# Nanobody variants against a bacterial antibiotic biosynthesis monooxygenase

The target, a bacterial antibiotic biosynthesis monooxygenase: MSVFMISYQVADEGVAEVVEAIEKAFAAVDAQRPDGIRYAYLRRAGGTEFVALLELADGVENPLPGLAEARRLQATVARWAVGPAPAPQPFDVLGDYRMRG

The starting nanobody: QVQLQESGGGLVQPGGSLRLSCAASGFTDNVLRMSWVRQAPGEGREWVSSILLPNGKIYYDDSVKGRFTIARDNVKNTLYLLMDSLKSDDTAVYYCTTILVVDDGDIVETVWGQGTQVTVSS

Folding the sequences together gives this model.
Amino acid sequence: MSVFMISYQVADEGVAEVVEAIEKAFAAVDAQRPDGIRYAYLRRAGGTEFVALLELADGVENPLPGLAEARRLQATVARWAVGPAPAPQPFDVLGDYRMRG
Amino acid sequence: QVQLQESGGGLVQPGGSLRLSCAASGFTDNVLRMSWVRQAPGEGREWVSSILLPNGKIYYDDSVKGRFTIARDNVKNTLYLLMDSLKSDDTAVYYCTTILVVDDGDIVETVWGQGTQVTVSS
């Protein structure tokens, strides 16, 4: 299992567009039902900070680049993110209990 | 093709000033952001400042706020970083970068310059 995180902040003007792009990307993921991944996207309550988490089962290639809506989300984030360019960072899982299911 | 070339680095004493330039060519309406990023020896890359092109707004890392100014000359197609009150911690190679979209907005590309060395020492 490999876990990756992206975090970034969005300019105020872009928040609605980023949220819409996230919603469209998850509609596409829900329709495609790709195997071997777990995927979550979070926004700080009342804020402009976003966190995405992606877990890949061993040997699973990340399916998100193959989805147009996920690529458009990446482009929308690139348009509005402030600070460091968002990039996936690997994480070691130290513990896990039924996060959303 | 977007191409970036930095210049203006050098040796300067603490408290001194420098102006970095980034000559850019091949710019189109698909460029989303222009940034300065720096890397000190043995360390990771650290974002310094950006201009977001959709809204024209400027952002700085907290470590350089009040000391550095990013600016853009659209006529010369040049990005600048005006650095004042330099400290030894500012010693690094400074890179100019852009982020752009291609393929009808579906693919994000990042372009880097070759970098220019800034050394702050007494």

The target site comprised a helical stretch from Arg71 to Trp80, the following loop from Ala81 to Pro84, and nearby Ala11 and Glu13. The nanobody's CDR3 lay against Arg71, Arg72, Ala75 and Ala78, CDR1 met the end of that helix, and CDR2 reached Glu13, Arg79, Trp80 and Val82. Numbering runs sequentially along each chain, with no antibody scheme.

Structures were computed, and every verdict on binding came from a predicted interface score rather than a measurement. Each round tested one swap in the nanobody against the baseline, the best design up to then.

## Round 1: Y59G

Y59G, in CDR2, was far inferior by the score. Tyr59 had rested against the target's Val82, and with glycine the nanobody could not be placed reliably. The ring probably supplied a hydrophobic contact that helped locate the binder.

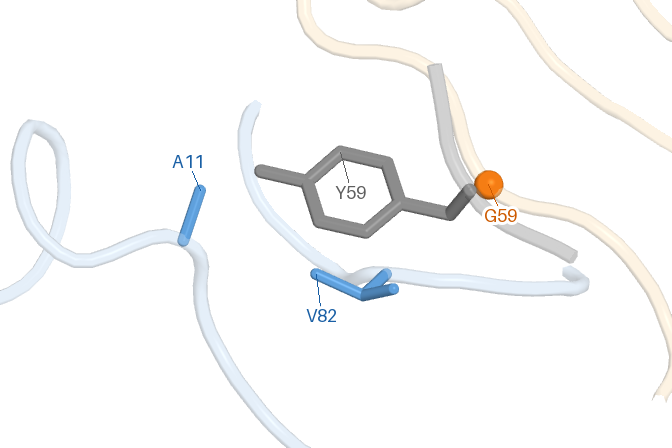
Y59G beside target Ala11 and Val82, with the old side chain in gray, the new one in orange and target residues in blue. Throughout, dashed lines are the polar contacts of just the one model drawn; the description keeps to bonds found in a majority of the models.

## Round 2: Y59W

With Y59W the modelled interaction got weaker. Tyrosine's contact with target Val82 again gave way to an uncertain placement. The penalty was smaller than for glycine, suggesting that an aromatic ring helped but the larger indole fitted poorly. Tyr59 stayed.

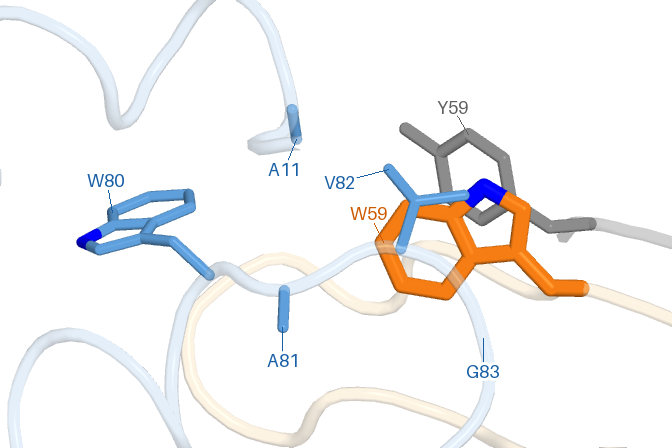
Y59W with target Ala11, Trp80, Ala81, Val82 and Gly83.

## Round 3: R33Q

The CDR1 swap R33Q was superior by the score and became the baseline. Both arginine and glutamine hydrogen-bonded to the backbone of target Ala78 and Ala81, so the contacts alone did not explain the gain. Glutamine may have made those bonds without bringing a long, positive side chain near the target's Arg79.

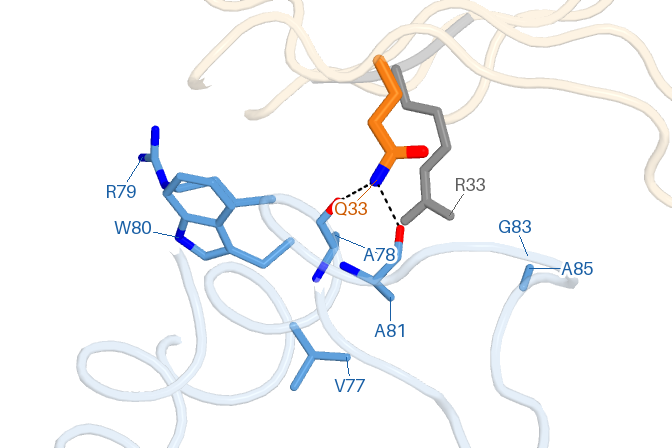
R33Q among target Ala78, Arg79, Trp80 and Ala81.

## Round 4: G105T

G105T, in CDR3, weakened the modelled interaction and was dropped. Gly105 had only grazed target Ala75, and threonine found no lasting partner. With so little contact at stake, the cost may have lain in loop shape, since glycine allows backbone angles that threonine disfavors.

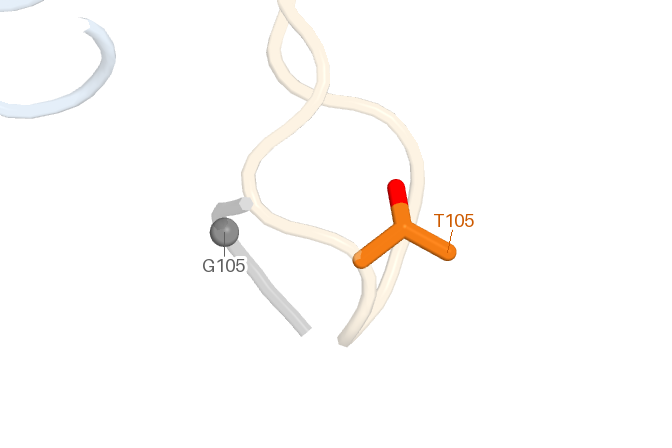
G105T, with the old binder laid onto the new pose and no target residue close enough to draw.

## Round 5: N55W

After N55W, in CDR2, the modelled interaction got much weaker. Asn55 had hydrogen-bonded to target Glu13 while leaning on Trp80, whereas the variant had no dependable binding orientation. The bulky indole probably could not reproduce that compact polar contact, and Asn55 was retained.

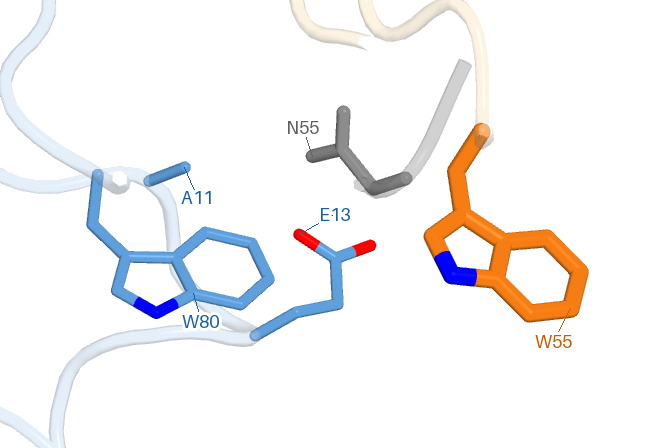
N55W laid onto the earlier design's pose, with target Ala11, Glu13 and Trp80.

## Round 6: K57R

K57R, also in CDR2, proved inferior by the score, so lysine stayed. Both side chains lay against target Glu13 and formed a salt bridge with it. The contacts left the loss unexplained, although the broad guanidinium group may have fitted less comfortably than lysine's amine.

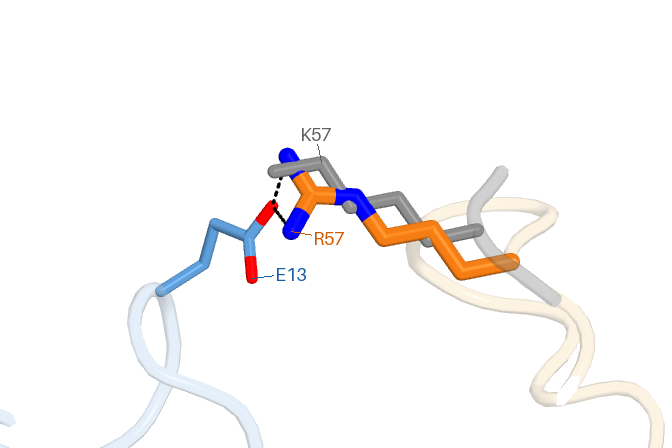
K57R next to target Glu13.

## Round 7: V108I

The CDR3 swap V108I was far inferior by the score and was discarded. Val108 had sat against target Ala75 and Ala78, and with isoleucine the complex had no trustworthy arrangement. Alanines let a partner come close to the helix backbone, so there may have been little room where isoleucine put its extra carbon.

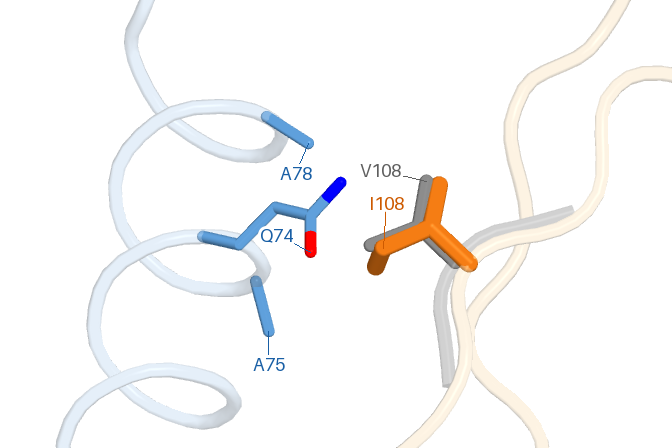
V108I with target Gln74, Ala75 and Ala78.

## Round 8: Q33I

Q33I made the modelled interaction much weaker, and CDR1 kept its glutamine. Gln33 had bonded to the backbone of target Ala78 and Ala81, while the variant could not be positioned with confidence. Unlike glutamine and arginine, isoleucine has no side-chain hydrogen-bond donor, which likely accounted for the loss.

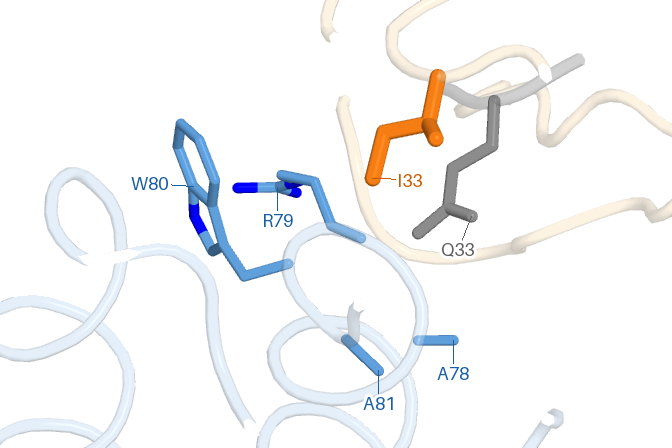
Q33I with target Ala78, Arg79, Trp80 and Ala81.

## Round 9: N55S

By the score, N55S was far inferior to the baseline. Asparagine's contacts with target Glu13 and Trp80 were replaced by an ill-defined complex. Serine is polar but shorter, and perhaps could not span both partners. Together with tryptophan, it suggested that this CDR2 position needed a particular reach.

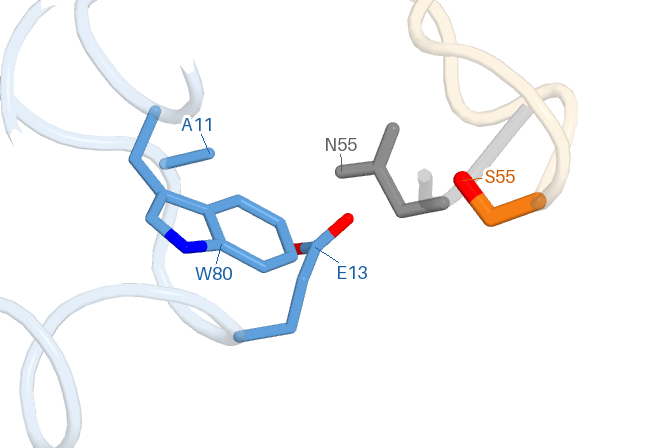
N55S near target Ala11, Glu13 and Trp80.

## Round 10: I58P

With I58P, in CDR2, the modelled interaction got stronger, and the baseline became R33Q + I58P. Neither isoleucine nor proline touched the target consistently, so no direct contact explained the gain. Proline restricts the backbone and may have steadied its neighbors, Lys57 and Tyr59, against target Glu13 and Val82.

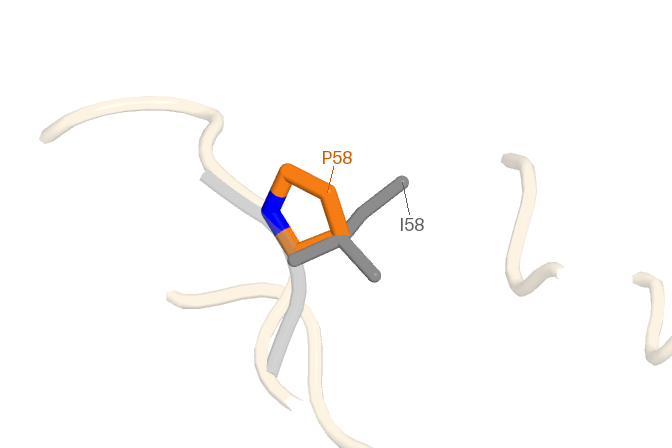
I58P, with no target residue near enough to draw.

## Round 11: P54A

P54A was superior by the score and joined the baseline. Alanine lay against target Arg79 and Trp80 just as proline had, so the partners offered no explanation. Removing the ring possibly let this part of CDR2 relax while keeping a small nonpolar contact.

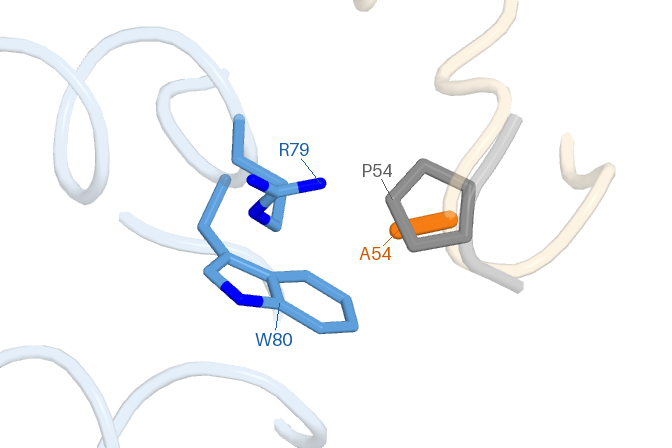
P54A beside target Arg79 and Trp80.

## Round 12: L32N

The modelled interaction got much weaker with the CDR1 swap L32N, which was not kept. Leu32 had rested on target Ala78 and Arg79. Asparagine instead touched Arg79 and Trp80 and hydrogen-bonded to the Arg79 backbone.

Other binder residues shifted too. Gln33 traded its backbone bond with target Ala78 for one with Arg79, Leu52 left Val82 for Ala11 and Glu13, and Ala54 lost Arg79. The new hydrogen bond apparently did not pay for the disturbed packing.

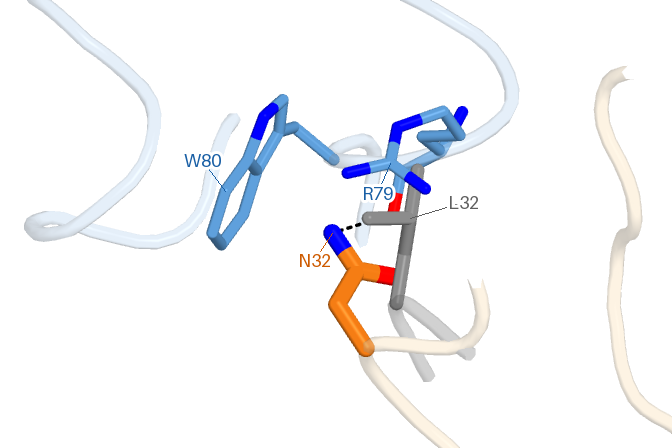
L32N with target Arg79 and Trp80, the old binder laid onto the new pose.

## Round 13: D106F

D106F, in CDR3, left the modelled interaction about the same, and the baseline stood. Asp106 had by then been touching target Arg71 and forming a salt bridge with it, whereas phenylalanine lay against Arg71 and Arg72. Aromatic rings can pair favorably with arginines, which may have offset the lost charge pair.

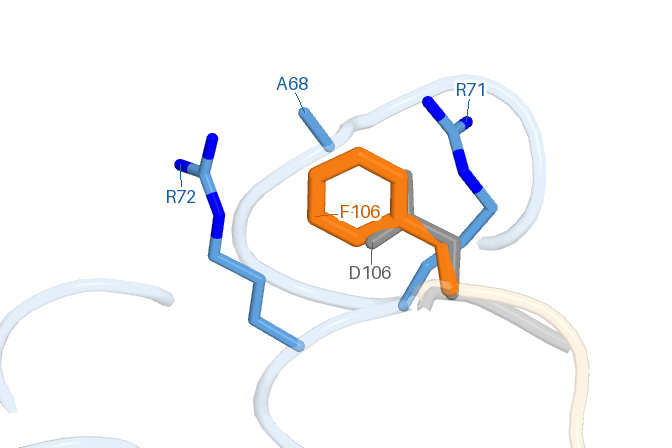
D106F with target Ala68, Arg71 and Arg72.

## Round 14: L52D

L52D, in CDR2, came out far inferior by the score and was set aside. Leu52 had nestled against target Trp80 and Val82, and the aspartate variant found no reliable seat. Burying a carboxylate on that hydrophobic patch would probably have meant shedding water with little in return.

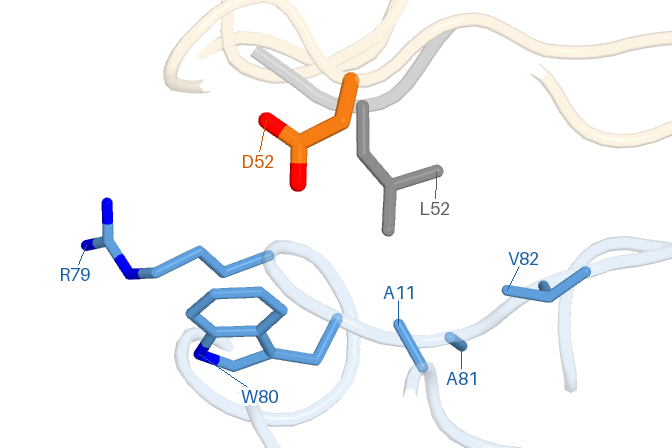
L52D laid onto the earlier design's pose, with target Ala11, Arg79, Trp80, Ala81 and Val82.

## Round 15: V108L

V108L was about level with the baseline by the score, so CDR3 kept valine. Leucine preserved the contacts with target Ala75 and Ala78 and added Gln74. Since leucine and isoleucine are the same size, their different results suggested that shape mattered, although they were tested on different baselines.

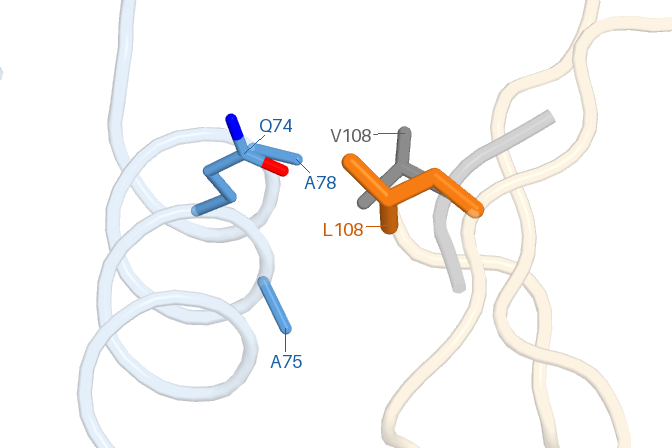
V108L with target Gln74, Ala75 and Ala78.

## Round 16: N55D

N55D greatly weakened the modelled interaction and was rejected. The nanobody adopted a different pose, in which Asp55 had no persistent contact to replace asparagine's with target Glu13 and Trp80. Aspartate has nearly the same shape but exchanges a hydrogen-bond donor for a negative charge, which Glu13 probably repelled.

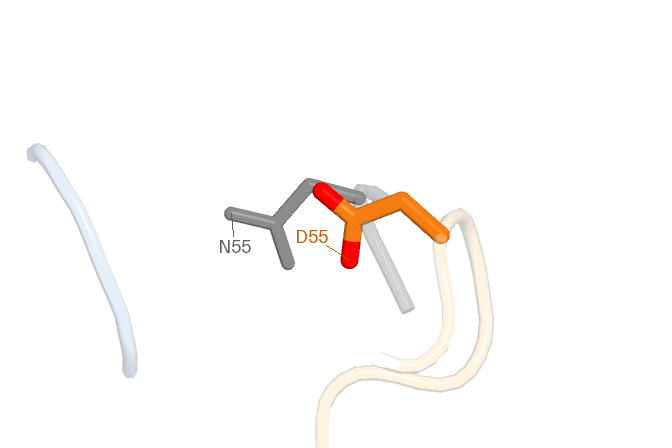
N55D, with the old binder laid onto the new pose and no target residue close enough to draw.

## Round 17: L32V

With L32V the modelled interaction was essentially unchanged, and Leu32 stayed. Valine kept CDR1's contacts with target Ala78 and Arg79, while the binder's Val101 gained one with Ala75. Set beside asparagine, this suggested that nonpolar character mattered more here than length.

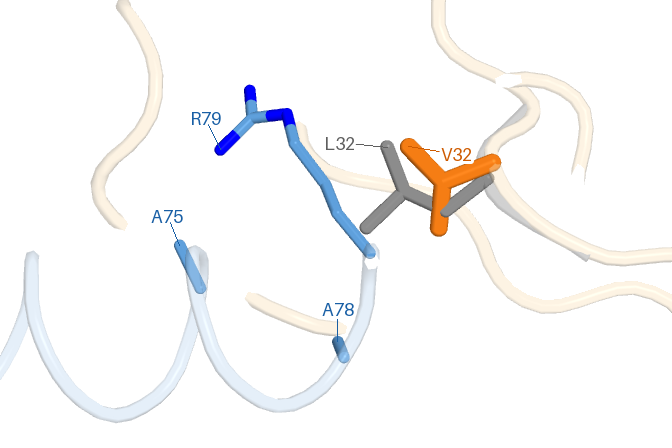
L32V with target Ala75, Ala78 and Arg79.

## Round 18: L52V

L52V was neither clearly superior nor inferior by the score and was not adopted. The shorter CDR2 side chain held target Trp80 but lost Val82, and the binder's Gln33 gained a bond to the Arg79 backbone. Unlike aspartate, valine presumably preserved enough of the hydrophobic contact.

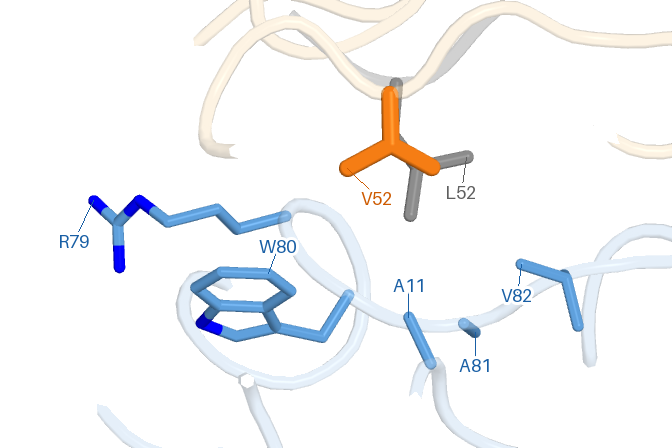
L52V with target Ala11, Arg79, Trp80, Ala81 and Val82.

## R33Q + P54A + I58P

The best design carried R33Q + P54A + I58P. It was far superior to the start by the score, and its interface was predicted with confidence.

Its sequence: QVQLQESGGGLVQPGGSLRLSCAASGFTDNVLQMSWVRQAPGEGREWVSSILLANGKPYYDDSVKGRFTIARDNVKNTLYLLMDSLKSDDTAVYYCTTILVVDDGDIVETVWGQGTQVTVSS

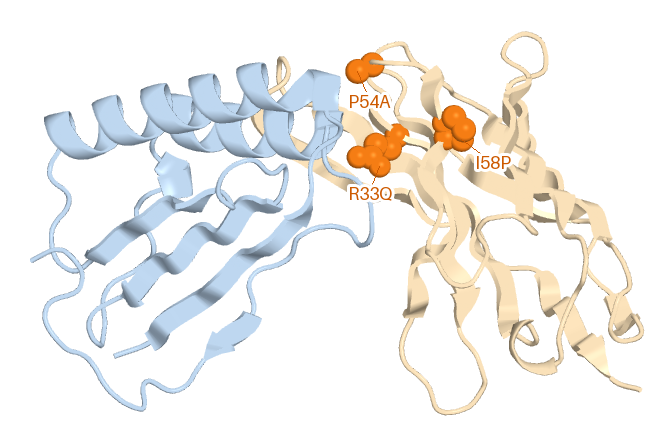
The whole final complex, with the target in pale blue, the binder in pale orange and the side chains changed by R33Q + P54A + I58P as orange spheres.

## What this target wants from a binder

The predictions favored precise polar contacts in two places. At the end of the target helix, binder position 33 did best with glutamine, a neutral donor to the backbone of Ala78 and Ala81. At target Glu13, they favored Asn55 for a hydrogen bond and lysine over arginine at 57 for a salt bridge.

Around these, they favored well-fitted nonpolar packing: leucine or valine at 32 against target Ala78 and Arg79, leucine or valine at 52 against Trp80, tyrosine at 59 against Val82, and valine or leucine at 108 against Ala75 and Ala78. The binder's framework Trp47 covered target Gly83 and Pro84 but was never varied. Position 106 accepted aspartate or phenylalanine opposite target Arg71. Ala54, Pro58 and Gly105 were preferred in the binder, possibly for their effects on loop shape.

The predictions ran most strongly against aspartate at 52, asparagine at 32, isoleucine at 33 or 108, glycine at 59, and a bulkier, shorter or acidic replacement for Asn55. The swaps they rewarded gave the edited residue no new partner, and seemed instead to improve the fit of contacts already there.